# Mutations in an antibody Fv modelled against ribosomal protein uS17

The target is small ribosomal subunit protein uS17 from *Nitrosospira multiformis*.

Target sequence: MSEANLNRTLSGKVVSDKMNKTITVLVERKVKHPLYGKIMVRSKKYHVHDEANEFHTGDVVVIEECRPLSKTKAWRVVKLMQKAEQVS

Starting Fv, numbered sequentially along each chain: VH: QVQLQESGPGLVKPSETLSLTCTVSGGSIRRGASSWIRQPPGKGLEWIGYIRGSGRANYNPSLKSRVTISVDTAKNQFSLNLNSVTAADTAVYYCAREGYDSSRPPGLVINSYVWGQGTPVTVSS VL: DIVMTQSPLSLPVTPGEPASMSCRSSQSVVVSTEYTLLDWYLQKPGQSPQLLIYLASNRASGVSDRFSGSGSGTNFTLKISRVEAEDVGVYYCMQHLHYPYTFGPGTKVDIK

The predicted pose of the binder on its target:
Amino acid sequence: MSEANLNRTLSGKVVSDKMNKTITVLVERKVKHPLYGKIMVRSKKYHVHDEANEFHTGDVVVIEECRPLSKTKAWRVVKLMQKAEQVS
Amino acid sequence: QVQLQESGPGLVKPSETLSLTCTVSGGSIRRGASSWIRQPPGKGLEWIGYIRGSGRANYNPSLKSRVTISVDTAKNQFSLNLNSVTAADTAVYYCAREGYDSSRPPGLVINSYVWGQGTPVTVSS
Amino acid sequence: DIVMTQSPLSLPVTPGEPASMSCRSSQSVVVSTEYTLLDWYLQKPGQSPQLLIYLASNRASGVSDRFSGSGSGTNFTLKISRVEAEDVGVYYCMQHLHYPYTFGPGTKVDIK
């Protein structure tokens, strides 16, 4: 059944929070190798808007597609799914 | 534990502005979403909107023209203003925030609400 | 808006017996096949809603193992293995993937 999503959403792990108001989120997907049938992992990094610098490396987030905020940033964080473990 | 308490007048006249405040203890409103939800008498729940510590808000389109949610991070409070109220706005108003399940590793954020006790608001002359 | 529906709207129950109720969303509430952003709340008479089940199938802290949630995509079920008198109230499902967040109309559980 075809469903119309309001916005595209993805989940992934924050792999960099070093930029102001921007995080880098690694989104992985599993694909089946067409010849051998092995499950392969494909990944893509997204630049994601974080206005308050709220999210940090290791956090798991849901992101959604939005109107471009810059040439490379058309995603924003919807919610936090897991907090990174803090080492103290 | 995070605790939330609504405060504000319980009676508001038609056409006036309903103003409520939620005071948060046991956690900082600088992180996460702070939300308002309402329930008319004998009816279901309606999400009004949220605000983040940055001031970014998102509102239910059904109320967007009349609603403002604001945050005061210094007081650890967030507030609801609903303009031009009518009898249809009579409800119990709840504040809520994102919670997480600390009994599960690693600190899973539930993205489900921890609710205040609710405050009834009647719109009547 | 994602429309949430629940069935039945009224569910009379007998203590000691199982009970089941359903929730349907007008669109998928699953992100990346990993997270199902569907929660169940119980509102006991005179109280605020309290979380029972999060992410479709996880019991909240302190919730009896008599409650279980299942389903994915657009169809979800809440089950009570043995109903007790304290289970009376209105059960709401809520999706929190797409704004505005939306609730189902509720299933009112009462003792026969």

All structures and binding outcomes described here come from computation rather than experiment.

## CDR-H3 and the surrounding loops

The first mutant combines heavy-chain G99S, L108P and I110V, and is predicted to be neutral against the starting design, which remains the baseline. Heavy-chain position 99 has no stable target contact with either residue. The leucine grazes target M81 and Q82, whereas in the mutant the proline grazes Q82 and the valine M81, so only marginal contacts change.

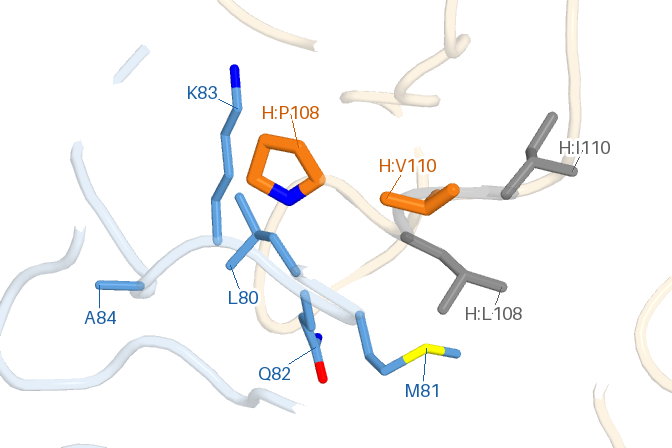
Heavy-chain I110V and L108P beside target L80 to A84, with old side chains in gray, new ones in orange and target residues in blue. In every panel, a dashed line is a polar contact in that particular model; the text follows the consensus of the predictions, so the two can differ.

Heavy-chain L108I alone leaves the modelled interaction about the same and is not kept. Both hydrophobic isomers only brush target M81 and Q82.

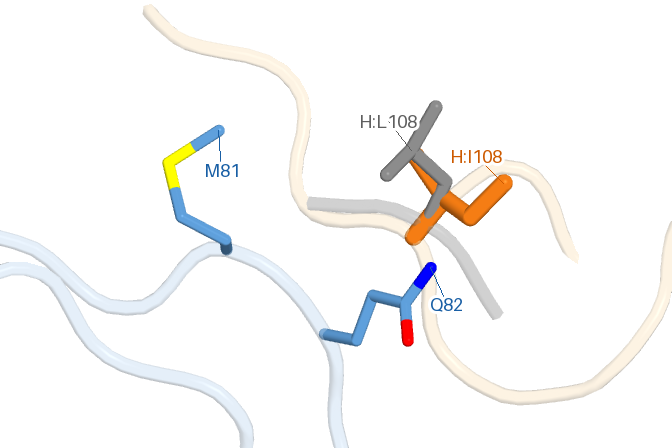
Heavy-chain L108I with target M81 and Q82.

Heavy-chain L108V with light-chain S28E and Y101P is expected neither to help nor to hurt, and the baseline stands. The valine skims target M81 to K83, and light-chain position 28 remains without a steady contact. Proline removes the tyrosine's hydrogen bond to target K79, suggesting that this bond is dispensable here.

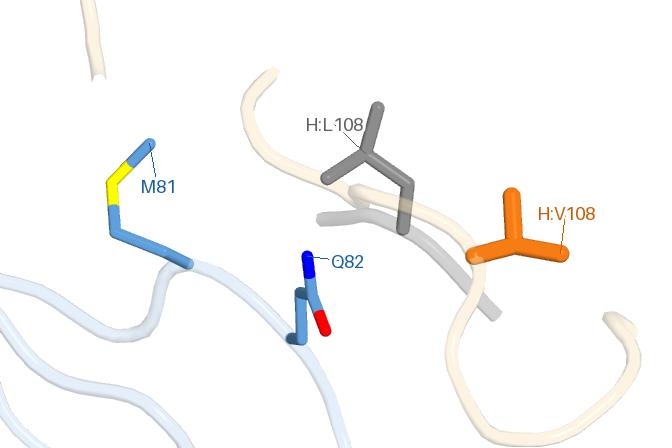
Heavy-chain L108V with target M81 and Q82.

With heavy-chain R31T and V109F plus light-chain V31Y, the Fv is far less likely to bind, by the model, and the mutant is discarded. In the baseline, heavy-chain R31 forms a salt bridge with target D59 and a hydrogen bond to the E54 backbone. Heavy-chain V109 rests on target Q82, and light-chain V31 fits against target T9, L10, S11 and V62. The mutant cannot be placed reliably, so its contacts are unknown. Aromatic rings may crowd sites suited to valine, and threonine cannot form the salt bridge, but no single mutation can be blamed.

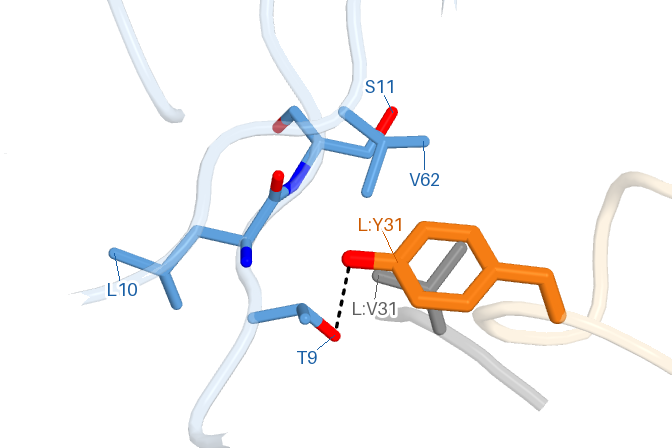
Light-chain V31Y with target T9, L10, S11 and V62.

Heavy-chain P106R is predicted to be neutral and is not adopted. Proline lies against target Q82 and E85, while arginine retains only E85, forming no salt bridge despite the opposite charge. Elsewhere, heavy-chain S54 gains contact with target E51.

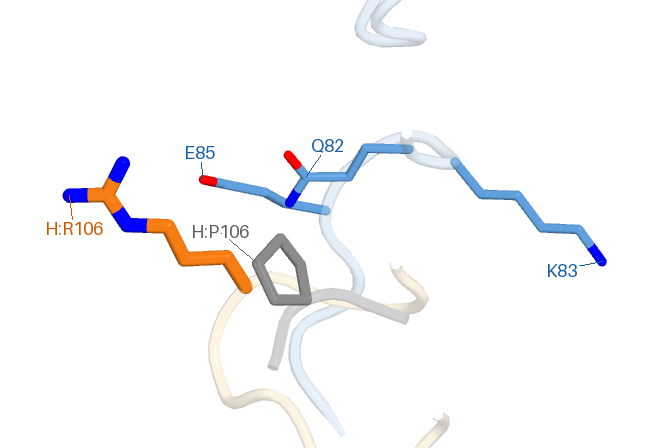
Heavy-chain P106R with target Q82, K83 and E85.

## Polar contacts of the light-chain loops, CDR-H1 and CDR-H2

Light-chain H96D makes little difference to predicted binding, so histidine stays. Its backbone and side-chain hydrogen bonds to target K79 give way to an aspartate salt bridge. Losses elsewhere may offset this pairing: light-chain Y101 releases target K79, and heavy-chain R31 loses its salt bridge with target D59.

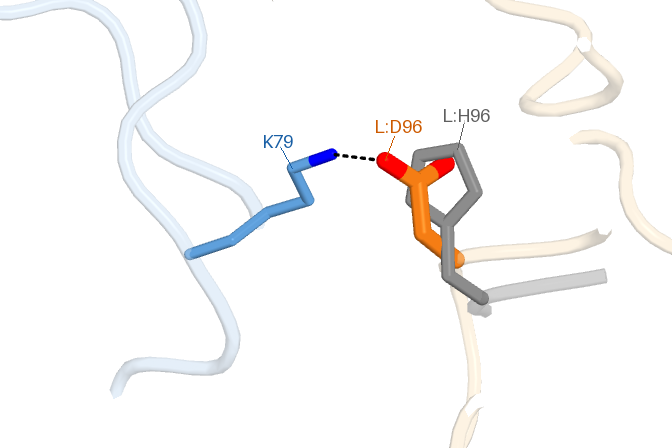
Light-chain H96D with target K79.

The modelled interaction is essentially unchanged by light-chain S32N, which is not retained. Asparagine preserves the hydrogen bond to the target S11 backbone and adds hydrogen bonding and packing with that serine. Heavy-chain G107 also gains a backbone hydrogen bond with target K83. However, light-chain V31 loses contact with target T9 and V62, possibly cancelling these gains.

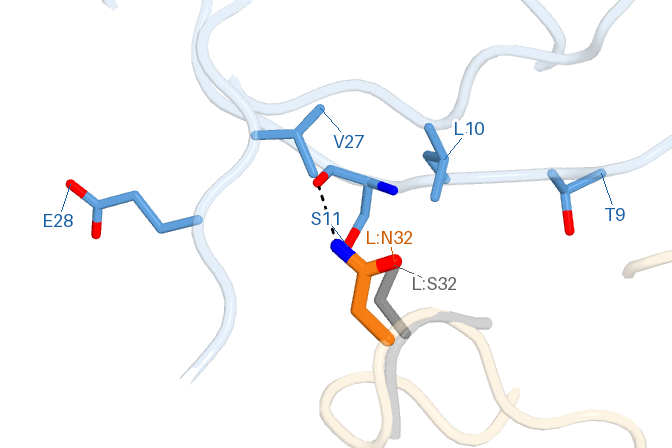
Light-chain S32N with target T9 to S11, V27 and E28.

Together, heavy-chain R56Y and L108M and light-chain Y35R are predicted to be deleterious, and all are dropped. The new tyrosine replaces a like-charge approach to target R76 with hydrogen bonding and packing, while the methionine just grazes target Q82. The new arginine keeps target M81 and hydrogen-bonds to Q82, but gives up the ring's packing against target S11 and V60.

Elsewhere, light-chain V31 loses target T9 and L10, and heavy-chain R31 loses target D59. New contacts from heavy-chain S54 to target E51 and light-chain T33 to target S11 do not compensate. Poorer packing on the target's strands is a plausible cause, although the mutations are not tested separately.

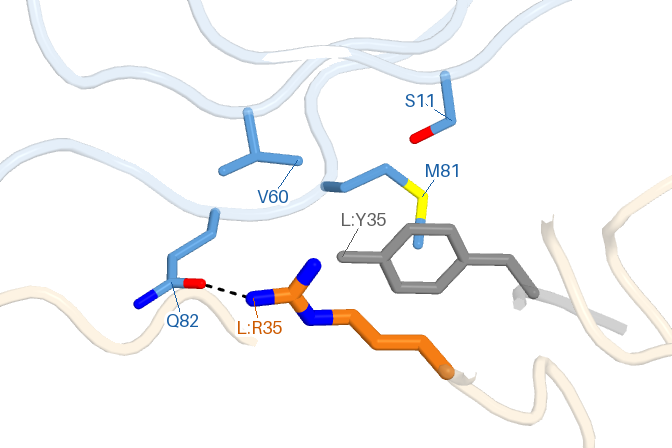
Light-chain Y35R with target S11, V60, M81 and Q82.

A mutant carrying heavy-chain R31K and light-chain H96S and Y101D is about as likely to bind as the baseline, by the model, and does not replace it. The lysine loses arginine's bonds to target E54 and D59 and sits near the like-charged target K83. Serine preserves histidine's hydrogen bonds to target K79, while aspartate loses the tyrosine's. These polar positions appear fairly tolerant.

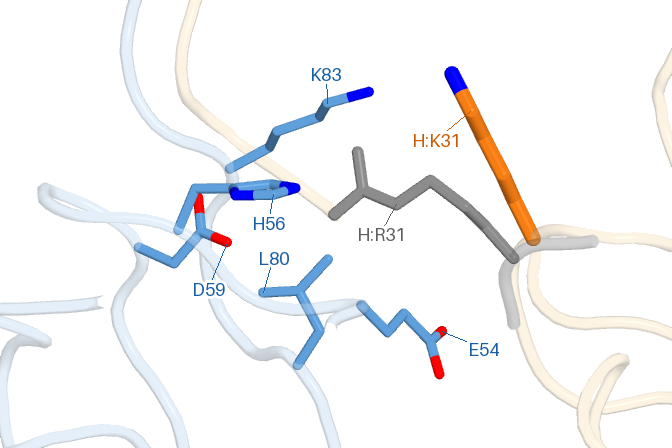
Heavy-chain R31K with target E54, H56, D59, L80 and K83.

## Heavy-chain loops at the target's C-terminal segment

Heavy-chain G107P is expected to help, and this mutant becomes the baseline. Glycine only brushes target Q82 and E85, whereas the proline backbone hydrogen-bonds to the backbone of target K83. Proline has no amide hydrogen to donate, so its ring may instead hold the loop with the carbonyl suitably placed. Light-chain S32 also gains packing against target S11. The predicted gain comes even though heavy-chain R31 and G32 lose their hydrogen bonds to target E54, and R31 its salt bridge with target D59.

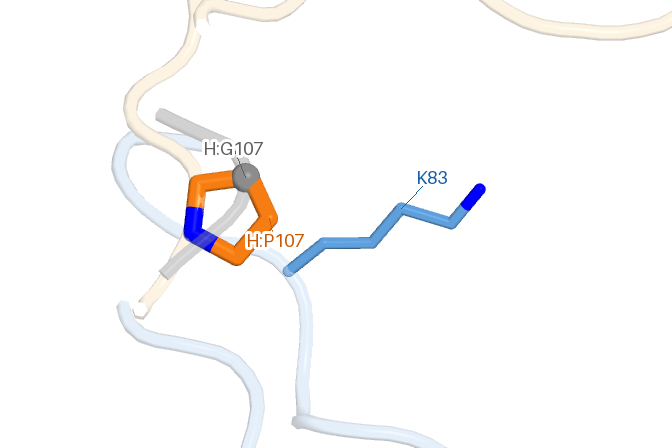
Heavy-chain G107P with target K83.

On this background, heavy-chain I110V is predicted to be neutral and is left out. Neither residue contacts the target steadily. The backbone bond between heavy-chain P107 and target K83 disappears, suggesting that the proline's benefit does not rest on that bond alone.

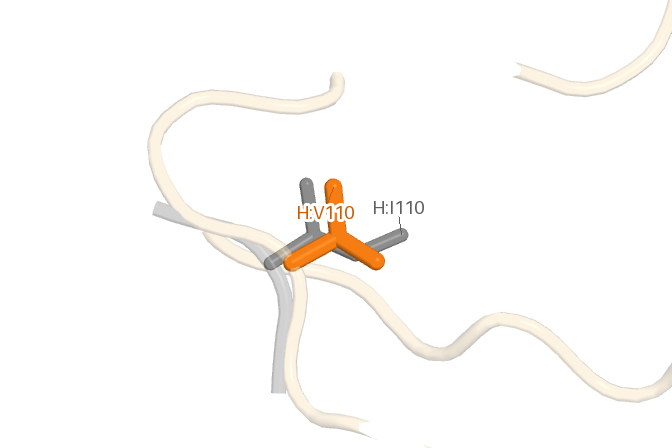
Close-up of heavy-chain I110V.

When heavy-chain G32L, P106S and L108P are added, the modelled interaction gets stronger, and all three join the baseline. The new leucine packs against target K83, where glycine had no stable contact; lysine's long aliphatic stem can suit such a partner. The serine only skims target E85, and the proline trades leucine's packing on target Q82 for glancing contact with M81 and Q82.

Heavy-chain R31 regains its bonds to target E54 and D59, and heavy-chain R52 meets target F55. Meanwhile, heavy-chain P107 loses its bond to target K83, and heavy-chain V109 leaves target L80. The new leucine packing may contribute, but the credit belongs to the combination.

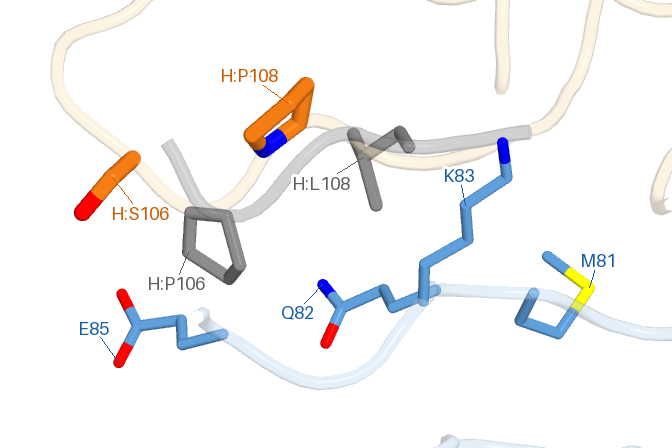
Heavy-chain L108P and P106S with target M81, Q82, K83 and E85.

## CDR-L3 and CDR-L1

Light-chain Y99T is predicted to be beneficial and is carried into the baseline. Neither side chain has a steady target contact. Elsewhere, heavy-chain S54 gains packing against target E54, heavy-chain R31 loses its bond to that residue's backbone, and heavy-chain Y100 disengages from target K83. These shifts do not clearly explain the gain.

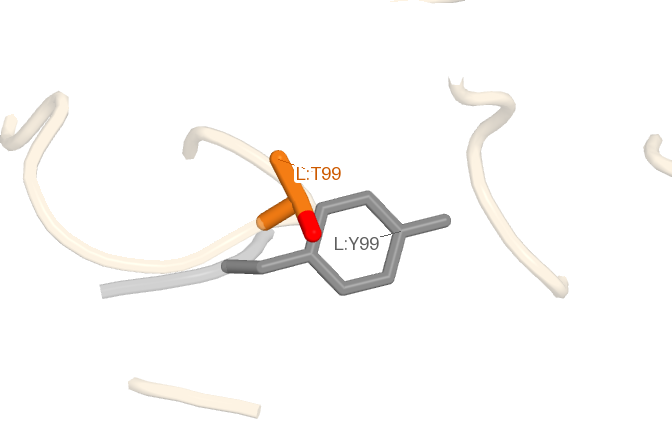
Close-up of light-chain Y99T.

Light-chain V30Q has no appreciable effect on predicted binding and is set aside. Valine's faint contact with target T9 vanishes, as do the packing of light-chain I2 and H98 on target L6 and the hydrogen bond from light-chain E34 to target S11. A restored hydrogen bond between heavy-chain Y100 and target K83 may partly compensate.

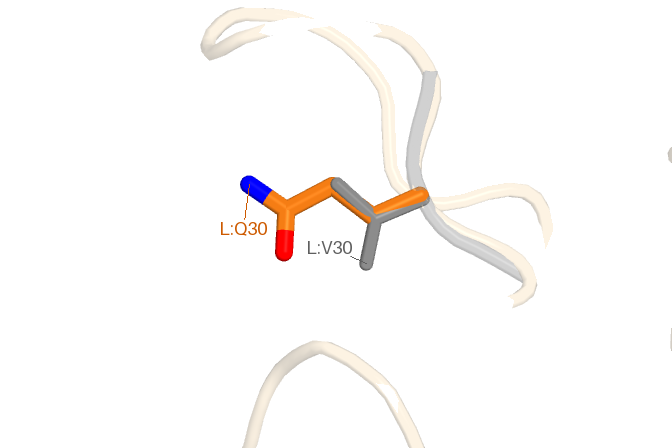
Close-up of light-chain V30Q.

With light-chain E34Q, the modelled interaction holds level, and the baseline is unchanged. Both residues hydrogen-bond to target S11, so the negative charge seems unnecessary. Heavy-chain R31 also recovers its bond to the target E54 backbone, without evident benefit.

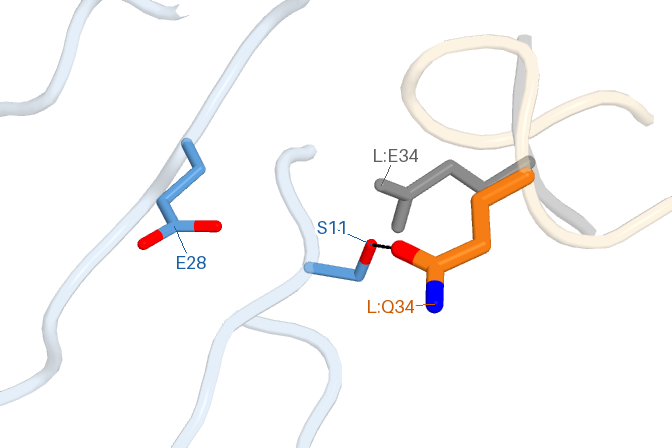
Light-chain E34Q with target S11 and E28.

## The whole interface

The best design carries heavy-chain G32L, P106S, G107P and L108P and light-chain Y99T. By the model, it is far more likely to bind than the starting Fv, and its interface is predicted with confidence.

Final sequence: VH: QVQLQESGPGLVKPSETLSLTCTVSGGSIRRLASSWIRQPPGKGLEWIGYIRGSGRANYNPSLKSRVTISVDTAKNQFSLNLNSVTAADTAVYYCAREGYDSSRPSPPVINSYVWGQGTPVTVSS VL: DIVMTQSPLSLPVTPGEPASMSCRSSQSVVVSTEYTLLDWYLQKPGQSPQLLIYLASNRASGVSDRFSGSGSGTNFTLKISRVEAEDVGVYYCMQHLHTPYTFGPGTKVDIK

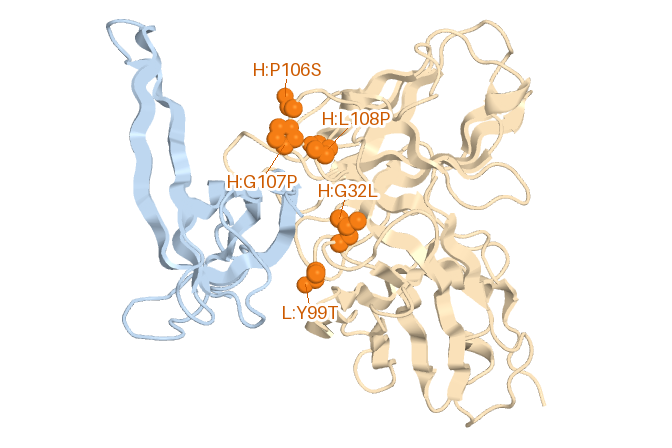
The final complex, with the target in pale blue, the Fv in pale orange and side chains that differ from the start as orange spheres.

On the target's strands, the predictions favor hydrophobic and aromatic packing. Light-chain V31 provides a compact side chain against target T9 to S11 and V62, light-chain Y35 a ring over target S11, V60 and M81, and light-chain L37 an aliphatic contact with target K79 and M81.

Along target L80 to K83, they favor nonpolar heavy-chain residues and, probably, a stiffer CDR-H3. Heavy-chain P107 and I110 make backbone hydrogen bonds to target Q82 and M81, respectively, while heavy-chain V109 covers target Q82 and heavy-chain L32 meets target K83.

Charged target residues take complementary partners in the final model. Target E54 forms salt bridges with heavy-chain R52 and R56. Target K79 pairs with heavy-chain E98 and hydrogen-bonds to light-chain H96 and Y101, both of which tolerate replacement in the starting design.

The predictions disfavor the combinations that put aromatic rings at light-chain V31 and heavy-chain V109, or arginine at light-chain Y35. They give no reason to trade existing packing on the strands for extra polar bonds.